The surface this nanobody covers on a bacterial HIT family protein is formed by two helices and the loops beside them. It mixes exposed hydrophobic side chains with polar and charged ones.

The target sequence is: MNFQLHPRLEQDCIEIGRLSLSRLLLMNDSQYPWCILVPEREDISEIYQLSPTDQQQLQQESCLLSKTLAEIYNADKMNIAAIGNMVPQLHIHHIVRYRNDRAWPAPVWGQFDAIPYGKKQLKEQISVIKLAMKAALID

The starting nanobody is: QVQLVESGGGLVQAGGSLRLSCAASGITVSRYNMAWYRQDPGKQRALVARIYIVGIALYDDSVKGRFTISRDNAKNTVHLQMNSLKPEDTAVYYCNALKGLDSPDYWGQGTQVTVSS

The two are predicted to dock like this:
Amino acid sequence: MNFQLHPRLEQDCIEIGRLSLSRLLLMNDSQYPWCILVPEREDISEIYQLSPTDQQQLQQESCLLSKTLAEIYNADKMNIAAIGNMVPQLHIHHIVRYRNDRAWPAPVWGQFDAIPYGKKQLKEQISVIKLAMKAALID
Amino acid sequence: QVQLVESGGGLVQAGGSLRLSCAASGITVSRYNMAWYRQDPGKQRALVARIYIVGIALYDDSVKGRFTISRDNAKNTVHLQMNSLKPEDTAVYYCNALKGLDSPDYWGQGTQVTVSS
């Protein structure tokens, strides 16, 4: 196998499933509904390193995920970012924001330590995201 | 002023059915993740069922196959159809409207369901 998920992402996230290009992860921070797309390509740290076809596919997957999360969680805003200073493997954050969330209006980075999901809450969130993304999930 | 008003509770024999209704005002039920919780005597409120904005319904394992949550957007109501009731389903049932993971959320005053053996 040529593609491997970065250990930090594996440690900090729960895998939801796979799309055509990307692995779909849930960040284990219950303060925000927060998913991550990781394009399953070897040695990719930046979007521009993907082929033009994969760049288009990533955009399609990101738009679908963003819309799905906004609808499930009734978002005030979506925050989408690729920030790889600690984890160089290309991964795209998709974070549901509310005008009354703990960090508003700041980006979530550097504000508060993560609060892990409880077991029942985690199972519920994985289930609803899987079901809402069912048509795009390949496994 | 958000109000959630539950109705349809009561006394029923084991094996029977009840249909709970939650009438909402001040919010549109199609714009919230709507849920039913129940509070057993001496316990904290526990999730029974949630219907998401996208139409997905999720259930606690103890009620799967027996309970059905549904939404009537035209009447701005949410329902819980409870079939094959057991004495352990005895509780106060609360309607809940949730926007995000934990807020804002709104609660009704509750309706008592009592299942006699």

Residues are numbered sequentially along each chain, not by an antibody scheme. All structures and effects here come from computation, not experiment.

At the outset, the binder's CDR1 hydrogen-bonds to target I72 and N74. CDR2 lies against both helices, around I72 and from E124 to A132, while CDR3 reaches D76, Y98 and a patch around P33. Framework residues D60 and D61 pair with target K120 and K123. Every swap is in the binder, and each mutant is built on and compared with the reference, the best design so far.

Is K99T/G100N a stronger binder than the reference, or a weaker one? Far weaker, by prediction, with no reliable bound pose. Binder K99 packs on target N74 and Y98 and forms a salt bridge with D76, which short, neutral threonine cannot do. Asparagine may also crowd the spot where G100 grazes target Y73 and Y98. Either swap could be responsible.

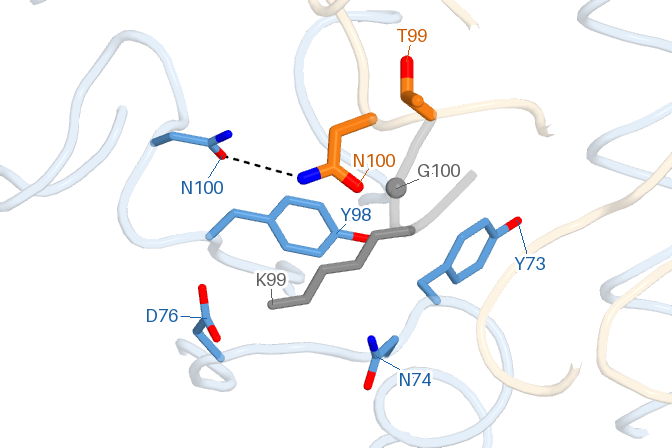
K99T/G100N near target Y73, N74, D76 and Y98, with old side chains gray, new ones orange and target residues blue. In every panel, a dashed line is a polar contact in that particular model; the text counts only contacts that most of the models share.

Up, down or flat: binding after I53E/L101I? Sharply down in the prediction, and the pose is uncertain. Binder I53, which rests on target N74, gives way to a charge. L101, nestled among target P33, Y73, Y117 and Q125, becomes a side chain that branches closer to the backbone and may fit poorly.

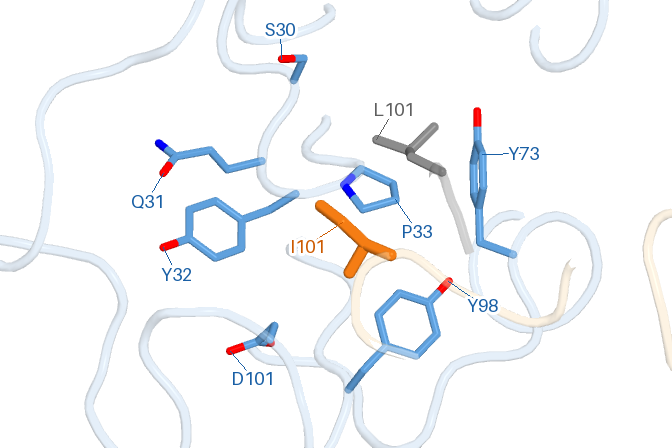
L101I overlaid on the reference pose, near target P33, Y73 and Y98.

Should we worry that N33T/P104R might wreck binding? Yes, it is predicted to worsen greatly. In CDR1, N33 hydrogen-bonds to the backbone of target I72, whereas threonine only brushes that residue. Position 104 in CDR3 skims target N100 both before and after, so the lost bond is the likelier cause.

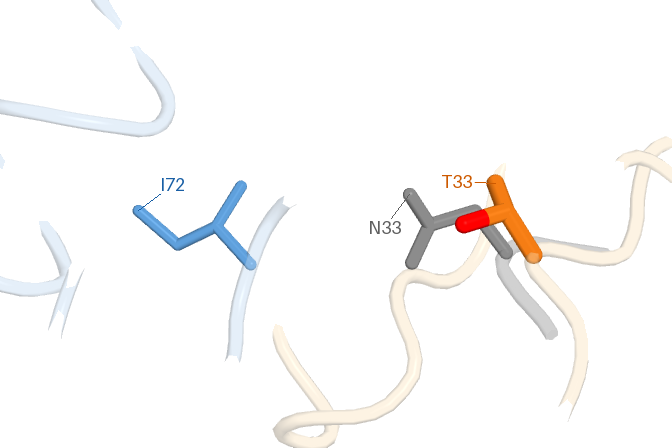
N33T beside target I72.

Does I53N/I56N make a stronger binder or a weaker one? A much weaker one is predicted, without a trustworthy pose. Besides changing the contact with target N74, this mutant puts a polar amide where binder I56 covers target V128, L131 and A132, probably a poor match for that greasy patch.

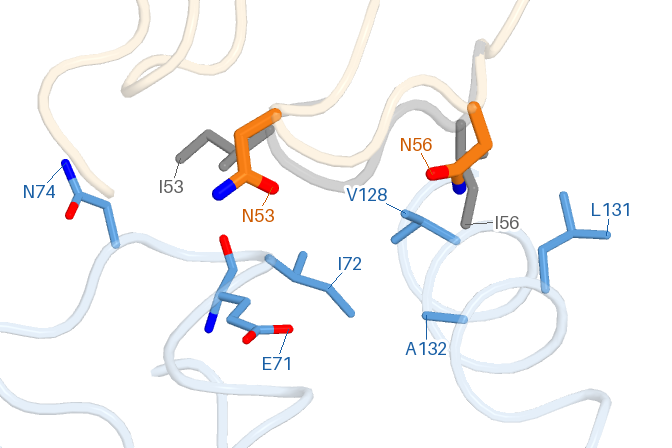
I53N/I56N overlaid on the reference pose, near target N74, V128, L131 and A132.

Which way does binding go with K99R? Steeply down, as modelled, and no convincing pose emerges. Arginine keeps the positive charge, so charge alone seems insufficient. Its broad, flat tip may not fit where lysine passes target N74 and Y98 to reach D76.

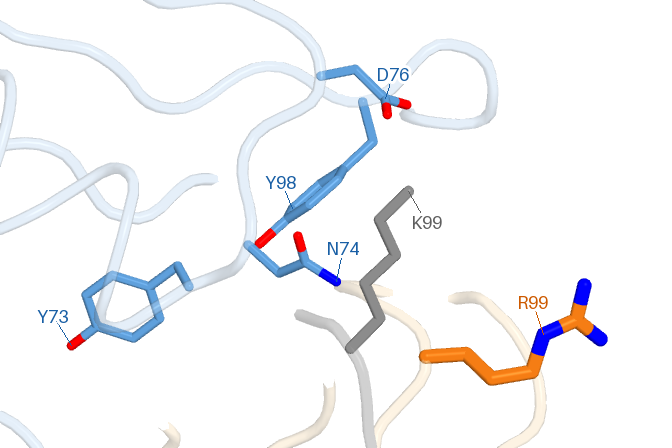
K99R overlaid on the reference pose, near target N74, D76 and Y98.

Is R50K/L58Q cause for concern? Yes, predicted binding falls a long way, leaving the pose in doubt. Both swaps face the same target helix. Lysine may not reproduce the salt bridge from R50 to target E124, and glutamine is more polar than L58, which lies against target E124, S127 and V128.

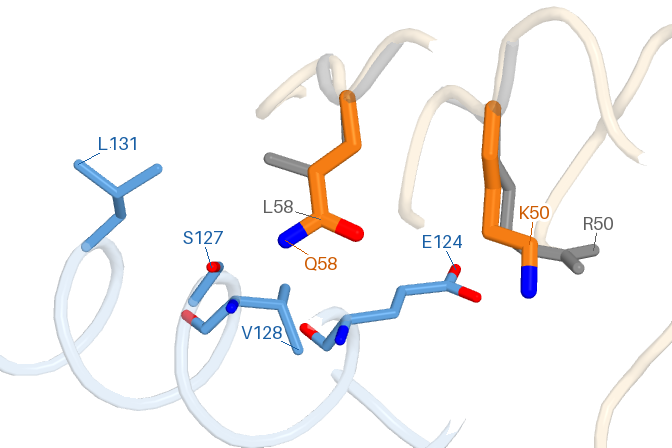
R50K/L58Q overlaid on the reference pose, near target E124, S127 and V128.

Which better describes R31K/L58F, stronger or weaker? Stronger, by prediction, and it becomes the reference. Binder position 31 keeps its backbone hydrogen bond to target N74 but loses the side-chain one. F58 packs on target E124 and S127, though no longer on V128. The ring may suit the helix surface, but these contacts do not explain the gain.

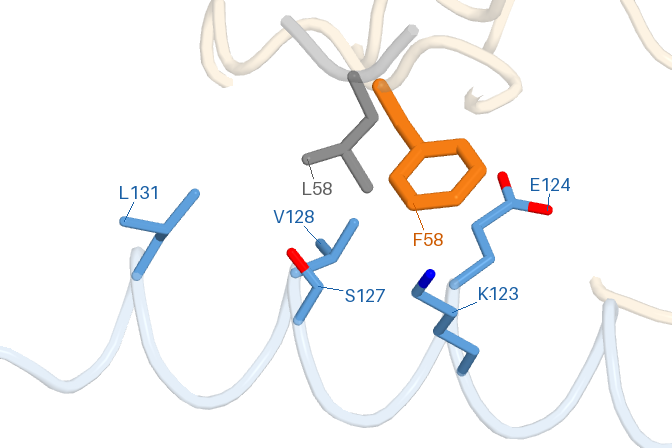
L58F near target K123, E124, S127 and V128.

Up, down or flat after Y32N? Down, in the model. Y32 in CDR1 has no lasting contact with the target, and asparagine merely grazes target N74. The contacts offer little explanation, though the ring may support the binder's own loops.

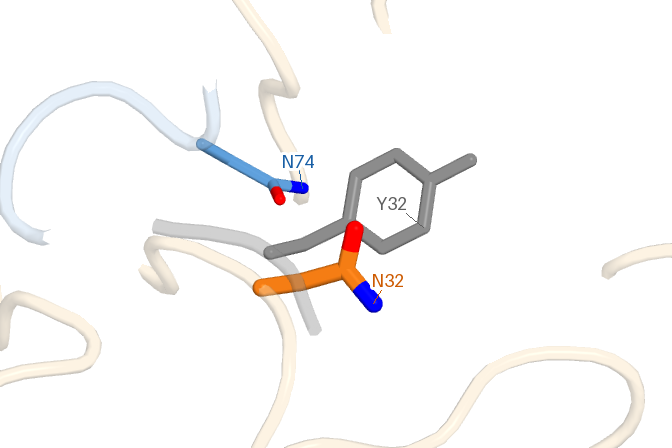
Y32N near target N74.

Might N33Q damage binding? Yes, badly, according to the prediction. Glutamine keeps the amide but is longer, and the hydrogen bond to the backbone of target I72 disappears. Binder K99 also loses its packing on target N74, and L101 on Q125, suggesting that the extra length disturbs neighbouring contacts.

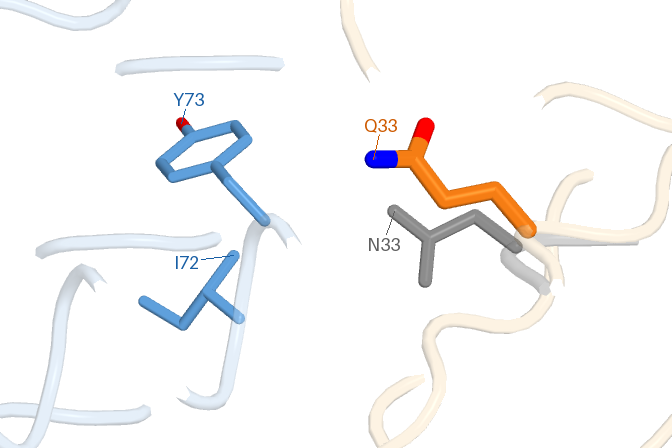
N33Q beside target I72 and Y73.

Is S103T a stronger binder or a weaker one? Neither; it is predicted to bind about equally, so the reference stays. Serine in CDR3 skims target N100, while threonine packs on Y98 and binder D102 now meets target Q31. New contacts need not add up to a gain.

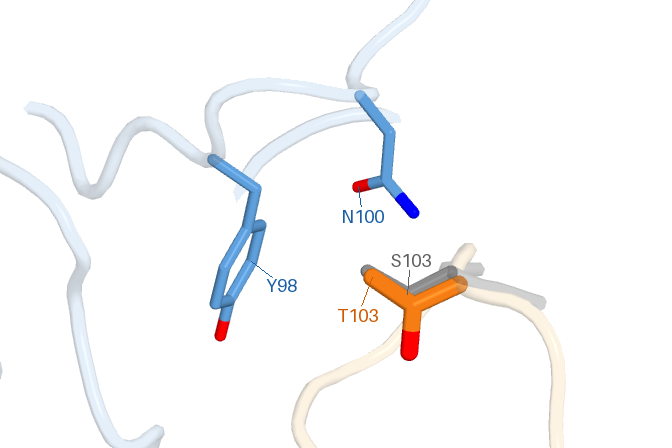
S103T near target Y98 and N100.

Where does binding go after T28I/D102G? Up, as computed, and both swaps are kept. Position 28 in CDR1 makes no steady target contact either way. Neither does D102, but glycine comes lightly against target Q31, Y98 and D101. Binder L101 gains a backbone hydrogen bond to target Y98, S103 packs on Y98, and F58 reaches K123. Shedding an acid near target D101 and gaining flexibility may let CDR3 settle, though neither swap is tested alone.

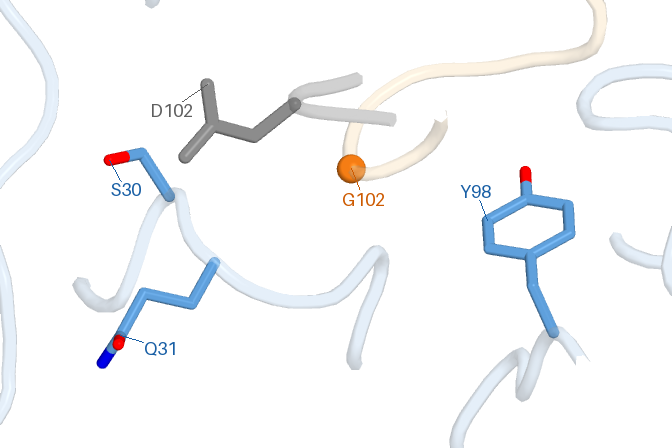
D102G near target S30, Q31 and Y98.

Should I56L/L101A worry us? Yes, binding is predicted to worsen. Leucine at 56 retains the packing on target L131 and A132. Alanine at 101 keeps only target P33, giving up Y73, Y117, Q125 and the backbone bond to Y98. The underfilled patch is the more plausible cause.

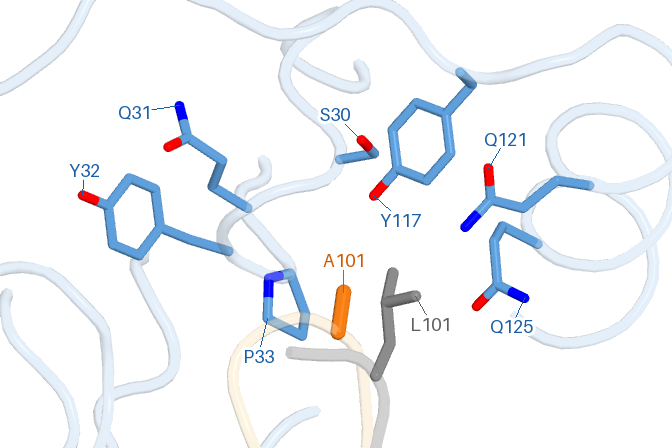
L101A near target P33, Y117 and Q125.

Stronger or weaker with F58R/S103V? Far weaker in the prediction, with no dependable pose. Arginine replaces the ring lying on target K123, E124 and S127, and could be repelled by K123. Valine removes the hydroxyl from a serine that rests on target Y98. Their effects cannot be separated.

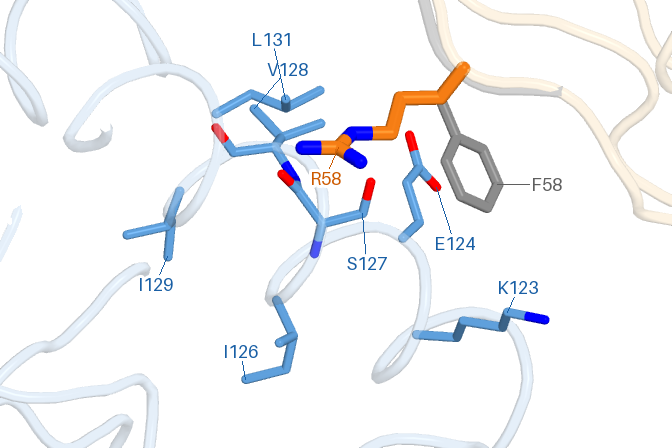
F58R overlaid on the reference pose, near target K123, E124 and S127.

Up, down or flat for N33L/V54S? Down, by prediction. Leucine cannot make the hydrogen bond from N33 to target I72. In CDR2, S54 gains a backbone bond to target E71 but loses valine's packing on I72. Binder Y52 and I53 gain hydrogen bonds too, yet these apparently fail to offset the losses, which include the salt bridge from D60 to target K120.

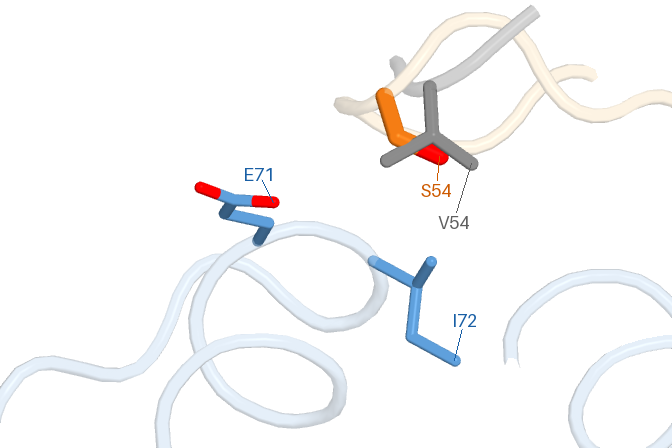
V54S beside target E71 and I72.

Could I53S wreck binding? No, it is predicted to enhance it, and the mutant becomes the reference. Where isoleucine only packs on target N74, serine hydrogen-bonds to N74 and to the backbone of E71. Binder N33 and K99 also gain bonds to N74, while K31 loses its own, L101 loses its bond to Y98, and V54 leaves I72. A small hydroxyl seems to suit this polar spot. Glutamate and asparagine may be too large, although their accompanying swaps cloud that comparison.

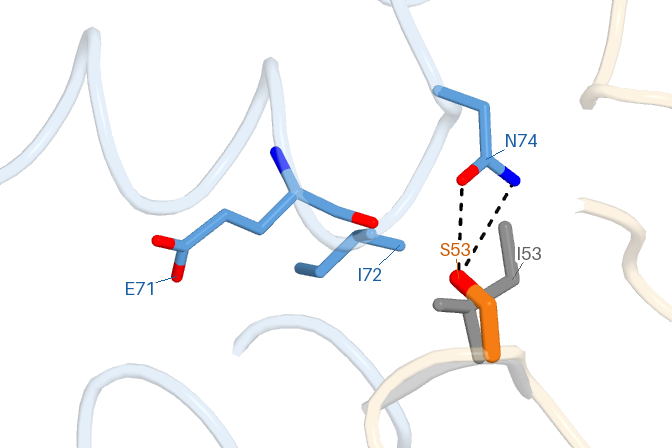
I53S beside target E71, I72 and N74.

Is F58R/S103D stronger than the reference, or weaker? Much weaker, as modelled. R58 packs on target E124 and hydrogen-bonds to S127 but loses K123. D103 lets go of target Y98, and binder P104 leaves target N100. Both mutants carrying R58 fare badly, but both also change S103, so the blame remains unassigned.

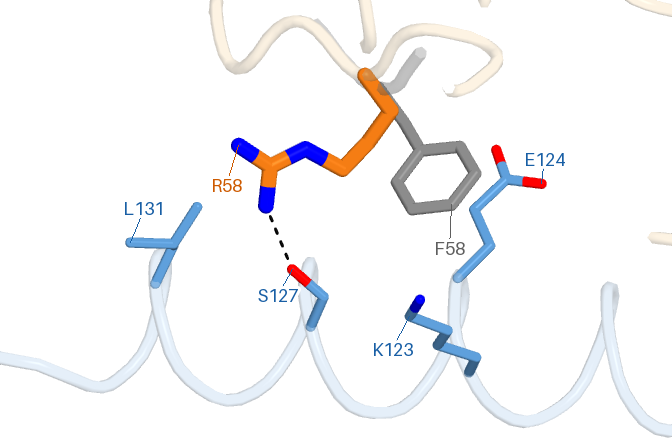
F58R near target K123, E124 and S127.

The best design overall carries T28I/R31K/I53S/L58F/D102G. It is predicted to bind far better than the start, with a confidently modelled interface.

Its sequence is: QVQLVESGGGLVQAGGSLRLSCAASGIIVSKYNMAWYRQDPGKQRALVARIYSVGIAFYDDSVKGRFTISRDNAKNTVHLQMNSLKPEDTAVYYCNALKGLGSPDYWGQGTQVTVSS

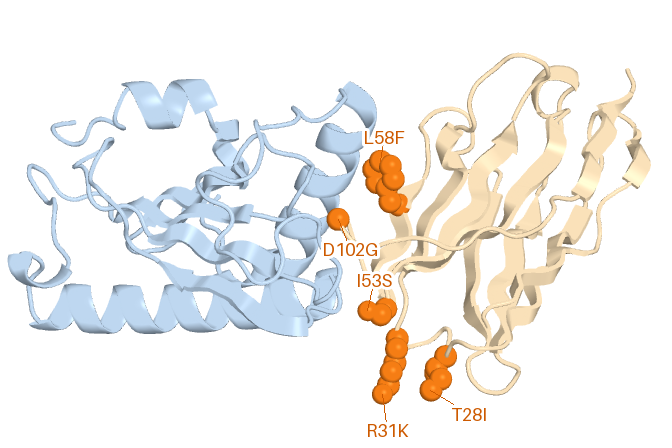
The final complex, with the target pale blue, the binder pale orange and side chains that differ from the start as orange spheres.

Against this target, the predictions favor compact hydrogen-bonding side chains around target E71, I72 and N74, namely asparagine at binder 33 and serine at 53. They favor lysine at 99, reaching target D76, and leucine at 101, filling the patch by P33, Y73 and Y117. Along the helix from target K120 to A132, the best design keeps Y52, hydrophobic I56 and F58, and salt bridges from R50, D60 and D61, although Y52 and the acids are never varied. Glycine at 102 is favored, but only on evidence shared with I28.

The clearest swaps to avoid are K99R, N33Q and Y32N, each predicted to weaken binding on its own. Paired swaps also caution against shrinking or reshaping L101 and against polar or charged side chains at 56 and 58.